# Substitutions at the interface of a minibinder and a bacterial antitoxin

The target is an antitoxin Xre/MbcA/ParS-like toxin-binding domain-containing protein from Gammaproteobacteria.

Target sequence: MMNHVAHRSEHKASDQLNAIFPDVDLLTTSGYFKAVSNGVSGTNLKDIIAVISDRDIFARVMGKDKSNLSKSYRLVKLPALVGDNVIDTVRVYMQASDVYGSLALAKEWLNTPIPALGGEVPLDIMDTPAGRELVRQILRKIEYGEYS

Starting binder sequence: NELAEKIARIVRDLQRFIEKVKEVIAELEPGSRMWRKLMKALKVLLEDLEEFKRMGPEELAEYARRQ

Co-folded model of the target and the binder:
Amino acid sequence: MMNHVAHRSEHKASDQLNAIFPDVDLLTTSGYFKAVSNGVSGTNLKDIIAVISDRDIFARVMGKDKSNLSKSYRLVKLPALVGDNVIDTVRVYMQASDVYGSLALAKEWLNTPIPALGGEVPLDIMDTPAGRELVRQILRKIEYGEYS
Amino acid sequence: NELAEKIARIVRDLQRFIEKVKEVIAELEPGSRMWRKLMKALKVLLEDLEEFKRMGPEELAEYARRQ
């Protein structure tokens, strides 16, 4: 019944990601804080990668080689700062998905050189908190159609 | 003339993304919430693209200094 409204399926990518953390809304400050405080498990990471696929950015925010990401899947908890970086990265994908209506289109944009970033690609700068904040600011400008 | 080539690649890649946005818009019900959101995003993307496409040598040099 409810899931057969195909032209409204744009929510599904954000919903899939937030379902990994079912007791919180990752796009709110309180939800983000609670998710970090609860900790990020290796199983959470595995589920995130299964949805997003962009292994390189997650390896970089974790300080790991891309080929070794799956070794983290068995950890009970990631180190707290690493888990914070992982969740904050997921939050950028969720916001981009809300702006562009799908994870697929969001991923395309995140891999596009952006004039507002001086020609940098968002994925290339998202491994730092400052880079993630710049990307979020640009997404807000795009979403609201501001003067610039 | 590496700056001009870099700007050309940015324009090309941005144009490719813009075309994908247009393809998605074409699949949406005109006037729907998501259609309106993407039309707003498209406007911003097109304005950025046109700014880069119109850059002459002076504008390109100034843009490079901001890097």
């Amino acid at each position: 019944m409810m899931n057969h409204v195909a032209h409204r399926s744009e929510h599904k990518a954000s919903d899939q990601l937030n379902a990994i953390f079912p007791d919180v809304d990752l796009l709110t400050t309180s939800g983000y804080f609670k998710a970090v405080s609860n900790g990020v498990s290796g199983t959470n990471l595995k589920d995130i990668i299964a949805v997003i696929s962009d292994r390189d950015i997650f390896a970089r925010v974790m300080g790991k080689d891309k080929s070794n990401l799956s070794k983290s899947y068995r950890l009970v908890k990631l180190p707290a700062l690493v888990g914070d970086n992982v969740i904050d990265t997921v939050r950028v994908y969720m916001q981009a998905s809300d702006v562009y209506g799908s994870l697929a289109l969001a991923k395309e944009w995140l891999n596009t050189p952006i004039p507002a970033l001086g020609g940098e690609v968002p994925l290339d700068i998202m491994d730092t908190p400052a880079g993630r904040e710049l990307v979020r600011q640009i997404l807000r400008k795009i979403e609201y159609g501001e003067y610039s | 003339n590496e700056l001009a080539e870099k700007i050309a690649r940015i324009v090309r890649d941005l144009q490719r993304f813009i075309e994908k946005v247009k393809e998605v818009i074409a699949e949406l019900e005109p006037g729907s919430r998501m259609w309106r959101k993407l039309m707003k995003a498209l406007k911003v993307l097109l304005e950025d693209l046109e700014e880069f496409k119109r850059m002459g040598p002076e504008e390109l040099a100034e843009y490079a200094r901001r890097q």

All structures and binding effects described here, however plausible, are computed predictions rather than measurements.

## Binder contacts around target Tyr100, Leu105 and Pro115

Round 1 makes the substitution Val21Tyr in helix 1 of the starting binder, where the valine only grazes target Tyr100. The modelled interaction gets much weaker, and the starting design remains the current lead. The variant cannot be placed reliably on the target, possibly because a large aromatic ring does not fit the space that valine occupies.

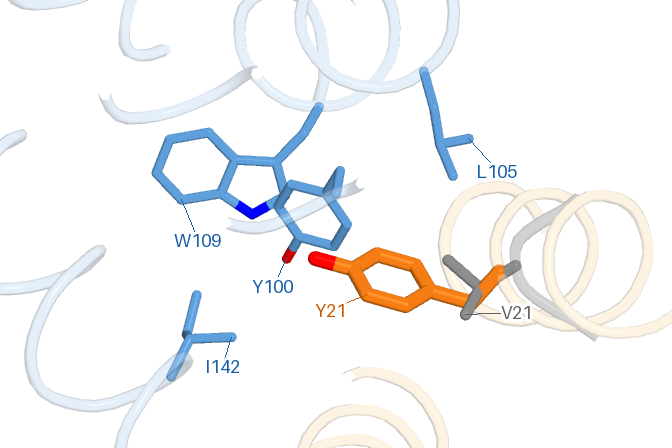
Val21Tyr is overlaid on the earlier design's pose, with the old side chain in gray, the new one in orange and target Tyr100, Leu105, Trp109 and Ile142 in blue. Throughout, dashed lines are the polar contacts of just the one model drawn; a bond that most other predictions lack is treated as absent in the text.

Round 2 combines Lys6Arg and Ile10Val in helix 1. Binder Lys6 has no consistent contact with the target, while Ile10 rests against target Pro113 and Gly119. The modelled interaction gets stronger, and both substitutions enter the current lead. Arg6 stays out of contact, Val10 keeps the old partners and adds target Pro115, and binder Lys20 now meets target Leu105. The shorter valine may let the helix settle against this target loop, although neither substitution is tested alone.

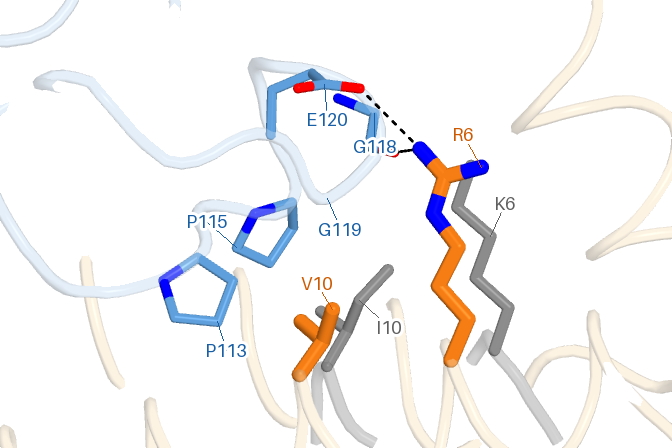
Ile10Val and Lys6Arg are shown with target Pro113, Pro115 and Gly119.

Round 3 introduces Phe52Tyr in binder helix 2, where the phenylalanine lies against target Pro115. The substitution is predicted to be helpful and is carried forward. Tyr52 lies against the same proline, preserving a commonly favorable pairing of rings. Its hydroxyl may suit a partly exposed site, but the contacts do not explain the gain.

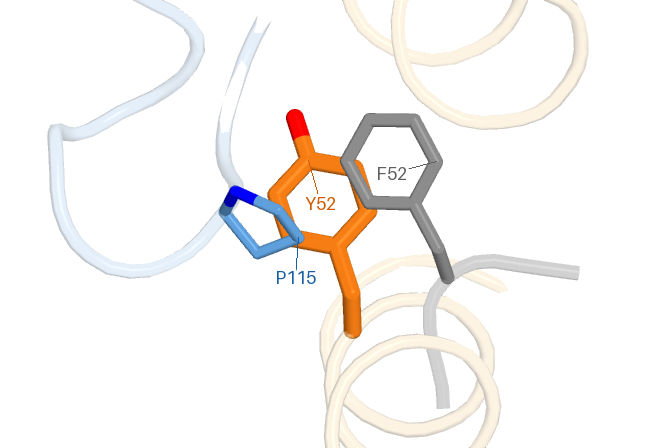
Phe52Tyr is shown beside target Pro115.

Round 4 tests Val24Ile at a helix 1 position that touches target Leu105. The modelled interaction weakens, so valine stays. Isoleucine reaches the same leucine and nothing new, which suggests that its extra carbon adds crowding without useful burial.

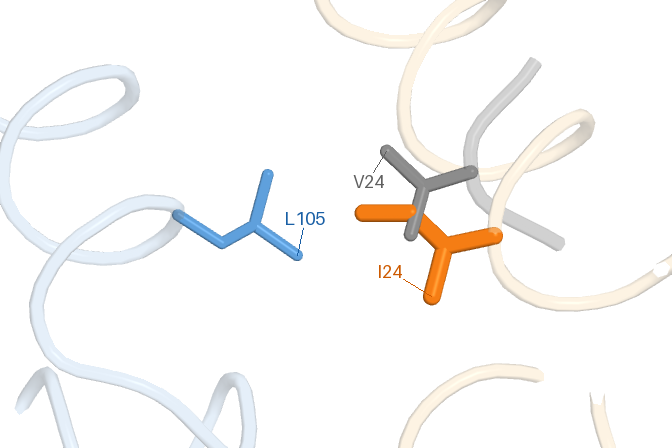
Val24Ile is shown beside target Leu105.

## Binder helix 2 near target Gly101 and Ile142

Round 5 places Met34Gln early in helix 2, where the methionine sits against target Gly101. The substitution is predicted to be harmless but brings no gain, and it is not kept. Gln34 only brushes target Val99, Tyr100 and Gly101. Elsewhere, binder Tyr63 gains a hydrogen bond to the backbone of target Pro115 and a contact with Gly118. The methionine's hydrophobic contact appears to be replaceable.

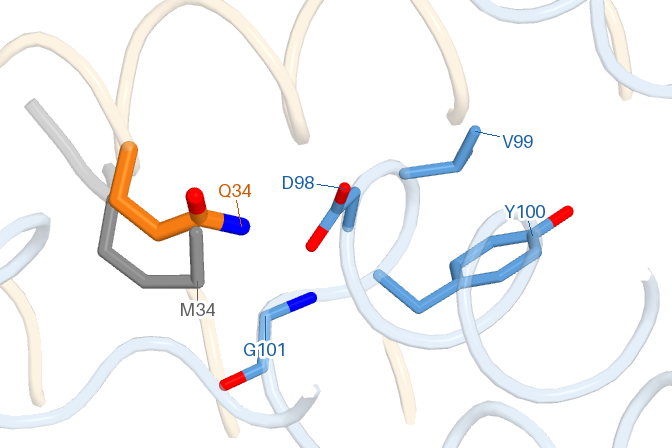
Met34Gln is shown with target Asp98, Val99, Tyr100 and Gly101.

Round 6 pairs Met34Gln with Lys40Thr. In the current lead, Met34 contacts target Gly101 and Lys40 skims target Ile142 and Glu143. Together the substitutions strengthen the modelled interaction, and both are adopted. Gln34 now hydrogen-bonds to the backbone of target Val99 and lies against Gly101, while Thr40 lightly touches the target from Ile142 to Gly145. Since Met34Gln alone makes no difference, the gain seems to need Lys40Thr, either by itself or together with the glutamine. Removing a long, charged side chain may help helix 2 sit more comfortably.

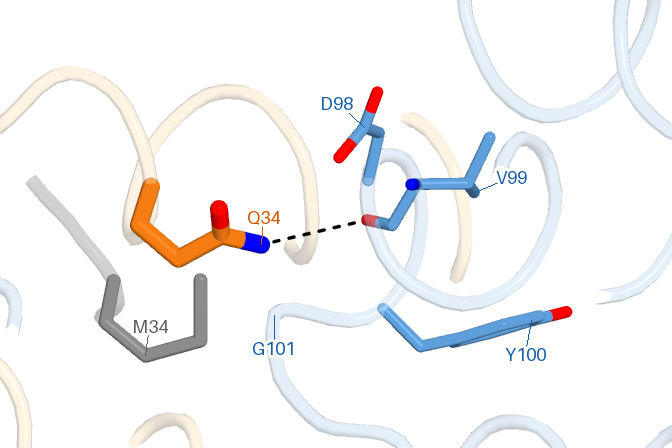
Met34Gln is shown against the target stretch from Asp98 to Gly101.

Round 7 applies Leu38Val and Thr40Phe to the same helix. Binder Leu38 presses on target Tyr100, and Thr40 is in loose contact with target Ile142 through Gly145. The pair is predicted to be harmful and is dropped. Val38 still reaches Tyr100, and Phe40 leans on Ile142 and Gly145. However, binder Gln34 loses its backbone hydrogen bond, and binder Leu14 and Lys37 no longer rest on target Thr112 and Glu143, respectively. A shorter side chain at one site and a bulkier one nearby may tilt the helix, but their effects cannot be separated.

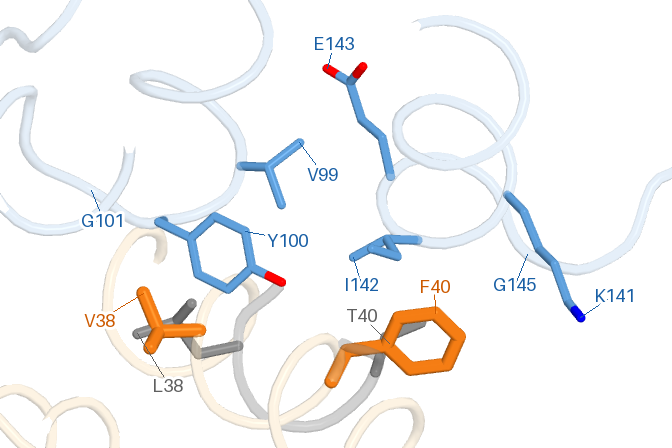
Thr40Phe and Leu38Val are shown with target Tyr100, Ile142, Glu143 and Gly145.

## The target's Trp109 patch and the surrounding polar contacts

Round 8 combines Phe17Val and Gln34Ile. Binder Phe17, in helix 1, nestles among target Tyr100, Leu105, Glu108 and Trp109, while Gln34 bonds to the backbone of target Val99 and touches Gly101. The modelled interaction becomes far weaker, and neither substitution is kept. No dependable bound arrangement emerges. Valine is probably too small to cover this largely hydrophobic patch, though isoleucine also lacks the glutamine's hydrogen-bonding amide.

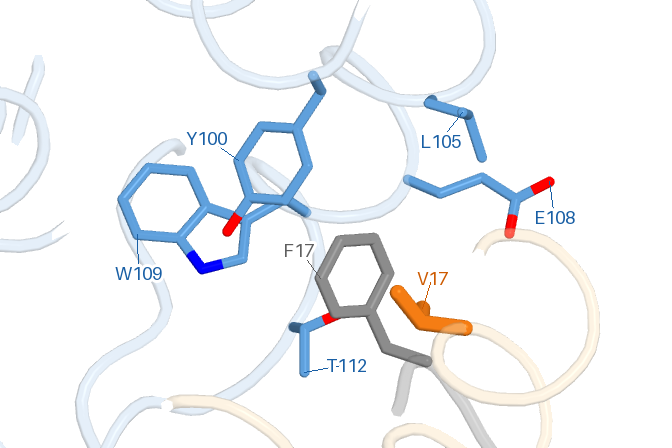
Phe17Val is shown with target Tyr100, Leu105, Glu108 and Trp109.

Round 9 makes Arg33Gln and Glu47Trp in helix 2. Binder Arg33 has no lasting target partner, whereas Glu47 lies against target Tyr147 and hydrogen-bonds to it. The modelled interaction is essentially unchanged, and the current lead stands. Gln33 remains unengaged, and Trp47 touches Tyr147 without the hydrogen bond. Binder Gln34 loses its bond to target Val99, and binder Lys37 loses its packing and salt bridge with target Glu143. The broad indole ring may offset these losses, or the lost contacts may contribute little.

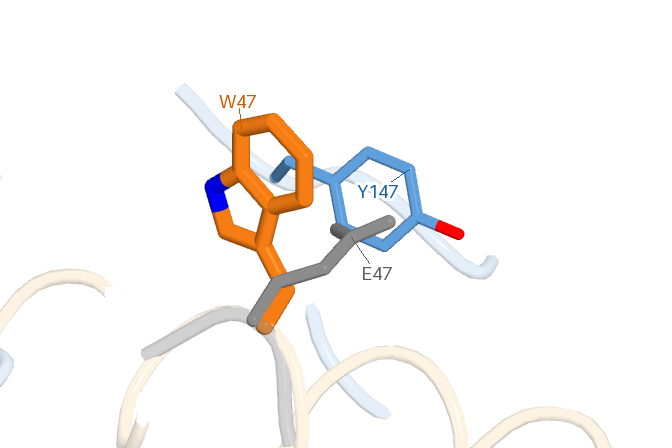
Glu47Trp is shown beside target Tyr147.

Round 10 tests Phe17Glu with Lys37Arg. Binder Phe17 covers the patch around target Trp109, and Lys37, in helix 2, hydrogen-bonds to the backbone of target Asp98 and forms a salt bridge with Glu143. The combination is predicted to be very harmful and is discarded. Its position on the target is too uncertain to assign contacts. Arginine preserves the positive charge, so the likelier cause is the glutamate, which brings a negative charge to a hydrophobic surface beside target Glu108.

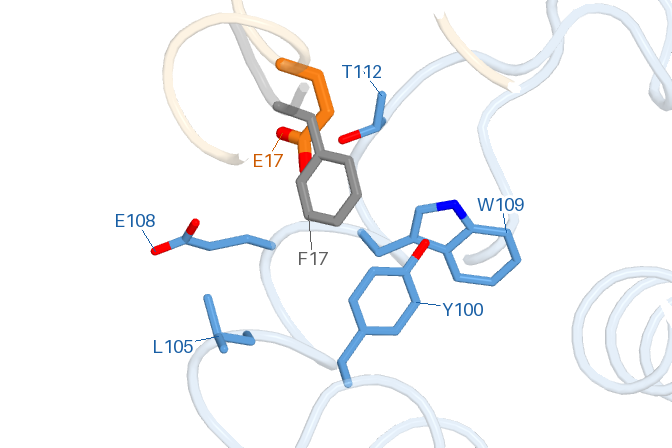
Phe17Glu is shown with target Tyr100, Leu105, Glu108 and Trp109.

Round 11 joins Val24Leu to Asp48Gln. Binder Val24 contacts target Leu105, while Asp48, in helix 2, sits against target Pro115 and forms a salt bridge with Lys141. The modelled interaction gets weaker, and the pair is set aside. Leu24 only grazes target Tyr100 and Leu105, and the neutral Gln48 keeps the proline contact but not the salt bridge. The lost charge could be responsible, as could the extra bulk at position 24, which would agree with round 4.

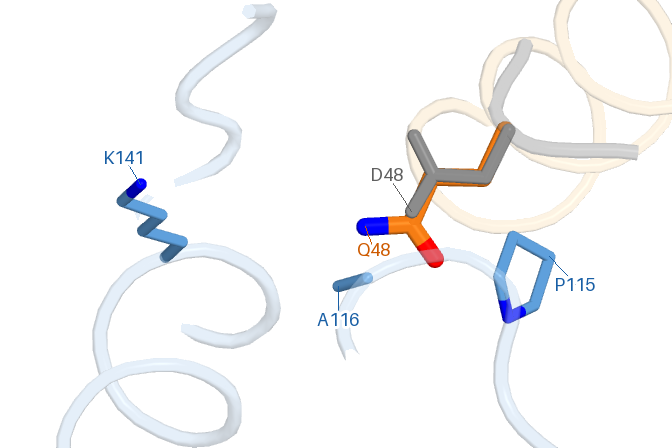
Asp48Gln is shown with target Pro115, Ala116 and Lys141.

Round 12 introduces Val24Ala and Gln34Glu, changing the binder's contact with target Leu105 and its contacts with target Val99 and Gly101. These substitutions are predicted to be harmless, without displacing the current lead. Ala24 and Glu34 retain only faint contact with Leu105 and Gly101, respectively. Binder Val21 now rests on target Tyr100, while binder Lys37 and Tyr63 disengage from target Glu143 and Pro115. Position 24 seems to tolerate shrinking more readily than growth, perhaps because neighboring Val21 can compensate.

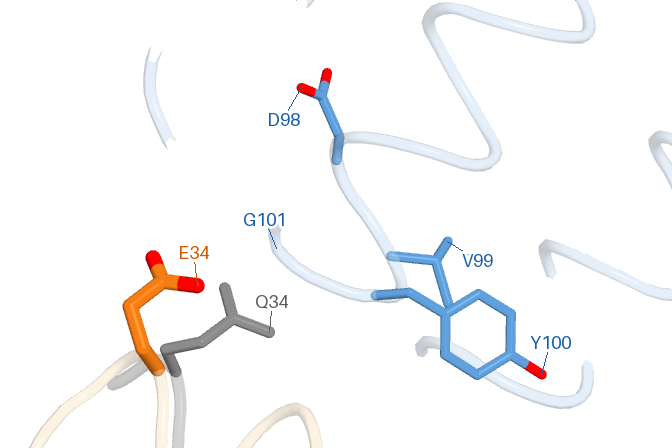
Gln34Glu is shown with target Asp98, Val99, Tyr100 and Gly101.

## The target's Pro115 loop and the neighboring helices

Round 13 makes Asp48Glu and Ala64Thr. Binder Asp48 engages target Pro115 and Lys141, and Ala64, in helix 3, just reaches target Gly118. The modelled interaction stays about as strong, and neither substitution is retained. Glu48 brushes target Pro115 and Ala116 with no salt bridge, and Thr64 has no stable contact. The bridge itself therefore looks dispensable, although a negative charge in this region may still be useful.

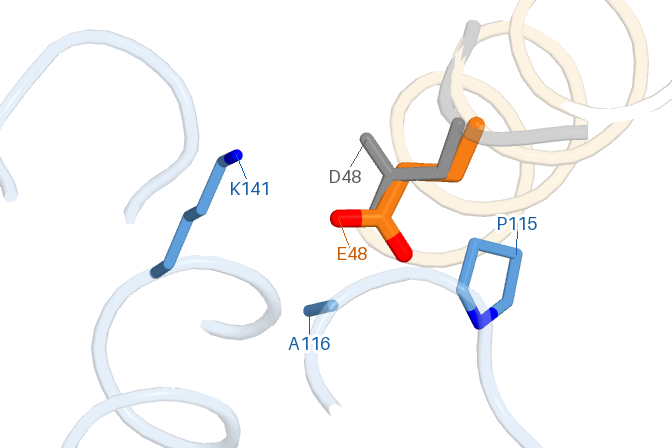
Asp48Glu is shown with target Pro115, Ala116 and Lys141.

Round 14 combines Thr40Ile and Tyr63Gln. Binder Thr40 skims target Ile142 through Gly145, and Tyr63, in helix 3, leans on target Pro115. The pair is predicted to be harmless, leaving the current lead in place. Ile40 makes the same light contacts as threonine, while Gln63 has no regular partner. Binder Lys37 also parts from target Glu143, and binder Gln67 from target Ala116. These contacts and the tyrosine ring probably play a minor role.

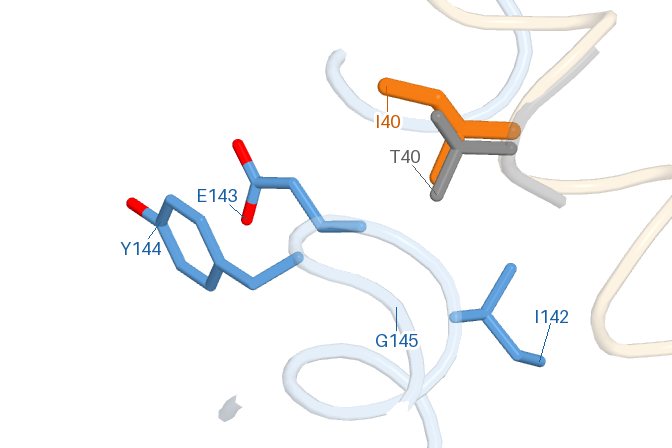
Thr40Ile is shown with target Ile142, Glu143, Tyr144 and Gly145.

Round 15 tests Phe17Lys alone, replacing the ring that lies among target Tyr100, Leu105, Glu108 and Trp109. The modelled interaction gets much weaker, so phenylalanine stays. The binder shifts, and Lys17 hydrogen-bonds to target Thr112 and to the backbone of Glu108 and Asn111. Binder Thr40, Ala41 and Glu51 pick up contacts with target Ile142, Tyr100 and Pro115, respectively, but binder Asp13 leaves target Pro113, and binder Leu14 leaves target Thr112 and Pro115. This variant isolates the importance of Phe17: new polar bonds apparently cannot make up for an aromatic ring on a hydrophobic patch.

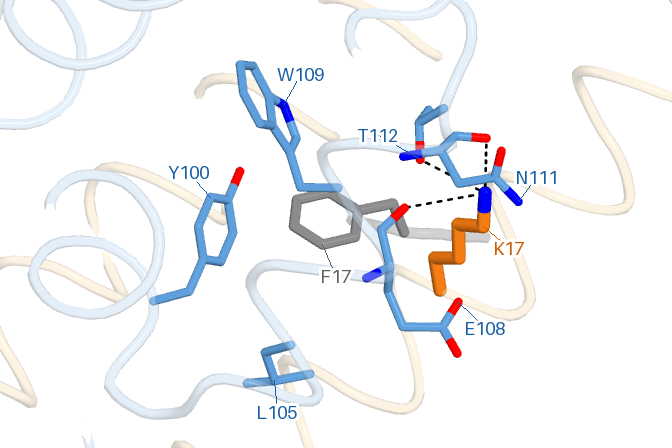
Phe17Lys is shown with target Tyr100, Leu105, Glu108, Trp109, Asn111 and Thr112.

Round 16 introduces Tyr63Leu, where the binder's tyrosine touches target Pro115. There is no appreciable change in the modelled interaction, and the substitution is not adopted. Leu63 only grazes target Gly118, and binder Gln67 loses its contact with target Ala116. As in round 14, this end of helix 3 appears to contribute little.

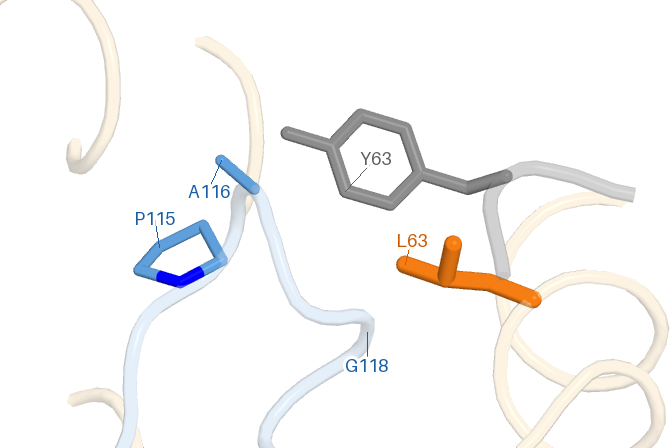
Tyr63Leu is shown with target Pro115, Ala116 and Gly118.

Round 17 pairs Phe17Val with Lys37Gln, altering the ring on the target's Trp109 patch and the lysine that links target Asp98 and Glu143. The predicted effect is strongly harmful, and the variant is rejected. No trustworthy placement on the target is found. Glutamine cannot form the lysine's salt bridge, but other variants lose that bridge at no evident cost, so the missing ring is the more probable cause.

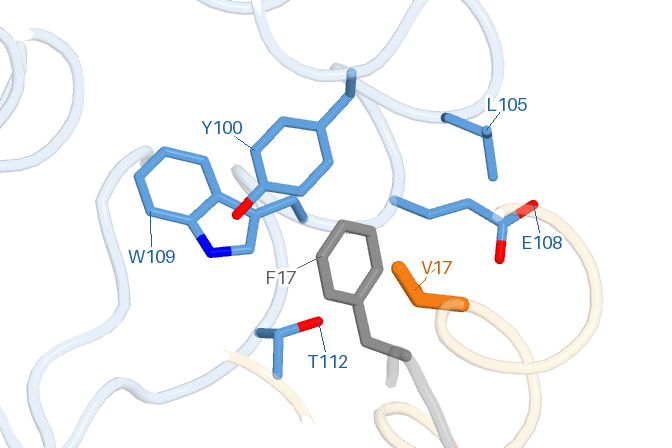
Phe17Val is shown among target Tyr100, Leu105, Glu108, Trp109 and Thr112.

Round 18 places Ala41Pro and Val44Glu in the middle of helix 2. Binder Ala41 lightly touches target Tyr100 and Ile142, and Val44 lies against target Lys141 and Ile142. The modelled interaction weakens sharply, and the current lead is retained. Pro41 presses on target Tyr100 and Ile142, Glu44 meets target Ile142 and Gly145, and binder Leu45 reaches Tyr100. Meanwhile, binder Gln34 and Lys37 lose their links to target Val99 and Glu143. Proline tends to distort a helix, and a carboxylate is costly to bury against isoleucine, so either substitution could outweigh the added contacts.

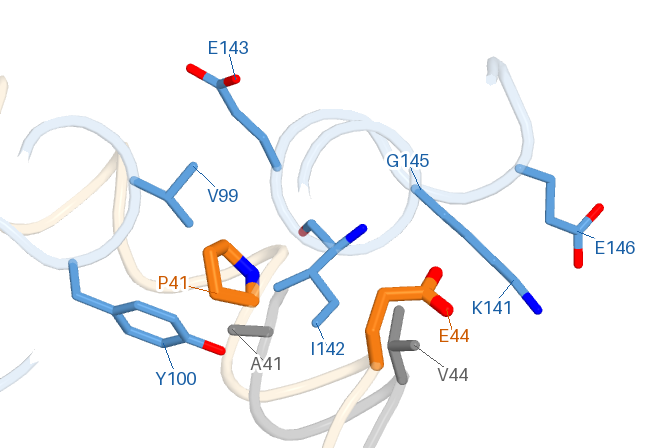
Val44Glu and Ala41Pro are shown with target Tyr100, Lys141, Ile142 and Gly145.

Round 19 combines Phe17Asp and Val24Ala in helix 1. Both original residues touch target Leu105, and Phe17 also meets target Tyr100, Glu108 and Trp109. The pair is predicted to be highly harmful and is not kept. The variant has no well-defined position on the target. Because Val24Ala is tolerated as part of round 12, the likelier cause is the short, charged aspartate on a hydrophobic surface.

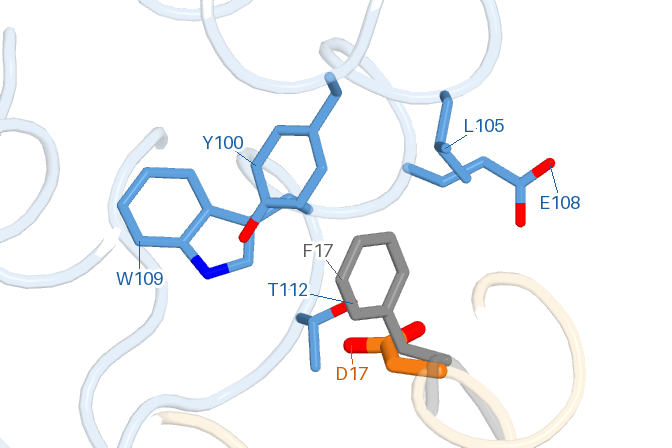
Phe17Asp is overlaid on the earlier design's pose, with target Tyr100, Leu105, Glu108 and Trp109.

## The interface as a whole

The best design overall is the one from round 6, which carries Lys6Arg, Ile10Val, Met34Gln, Lys40Thr and Phe52Tyr. Its modelled interaction is much stronger than that of the starting binder, and its interface is predicted with confidence.

Final binder sequence: NELAERIARVVRDLQRFIEKVKEVIAELEPGSRQWRKLMTALKVLLEDLEEYKRMGPEELAEYARRQ

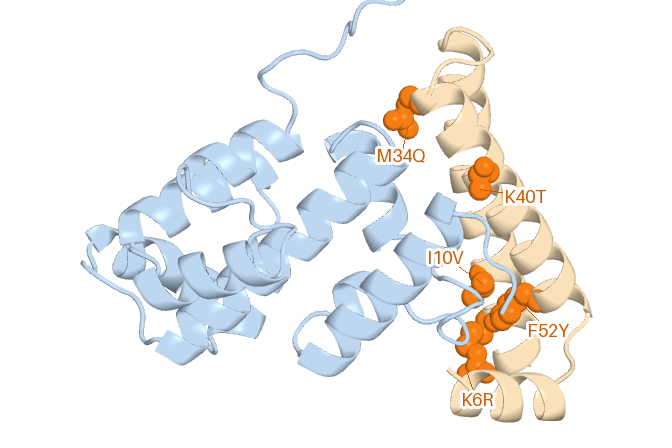
The final complex is shown with the target in pale blue, the binder in pale orange and the side chains that differ from the start as orange spheres.

Above all, the predictions favor phenylalanine at binder position 17, set among target Tyr100, Leu105, Glu108 and Trp109. Every variant with valine or a charged residue there has a far weaker modelled interaction, although only lysine is tested alone. Nearby, they favor compact hydrophobic side chains, with valine at binder positions 21 and 24. Along the target loop from Pro113 to Gly119, the preferred binder has Val10, introduced together with Arg6, as well as Leu14 and Tyr52.

On binder helix 2, the favored arrangement keeps Leu38 against target Tyr100, a small, helix-forming Ala41, and a nonpolar Val44 against target Ile142. It also pairs Gln34 with Thr40 and may benefit from an acidic residue at position 48, though these preferences come from paired substitutions. Binder positions 33, 34, 47, 63 and 64 accept some variation, and the salt bridges to target Lys141 and Glu143 can each be lost with little predicted effect.

The changes to avoid in the binder are loss of the ring at position 17, added bulk at 21 or 24, Leu38Val together with Thr40Phe, and proline at 41 together with glutamate at 44. Overall, the predictions favor a closely fitted hydrophobic center on intact helices over extra contacts at its edges.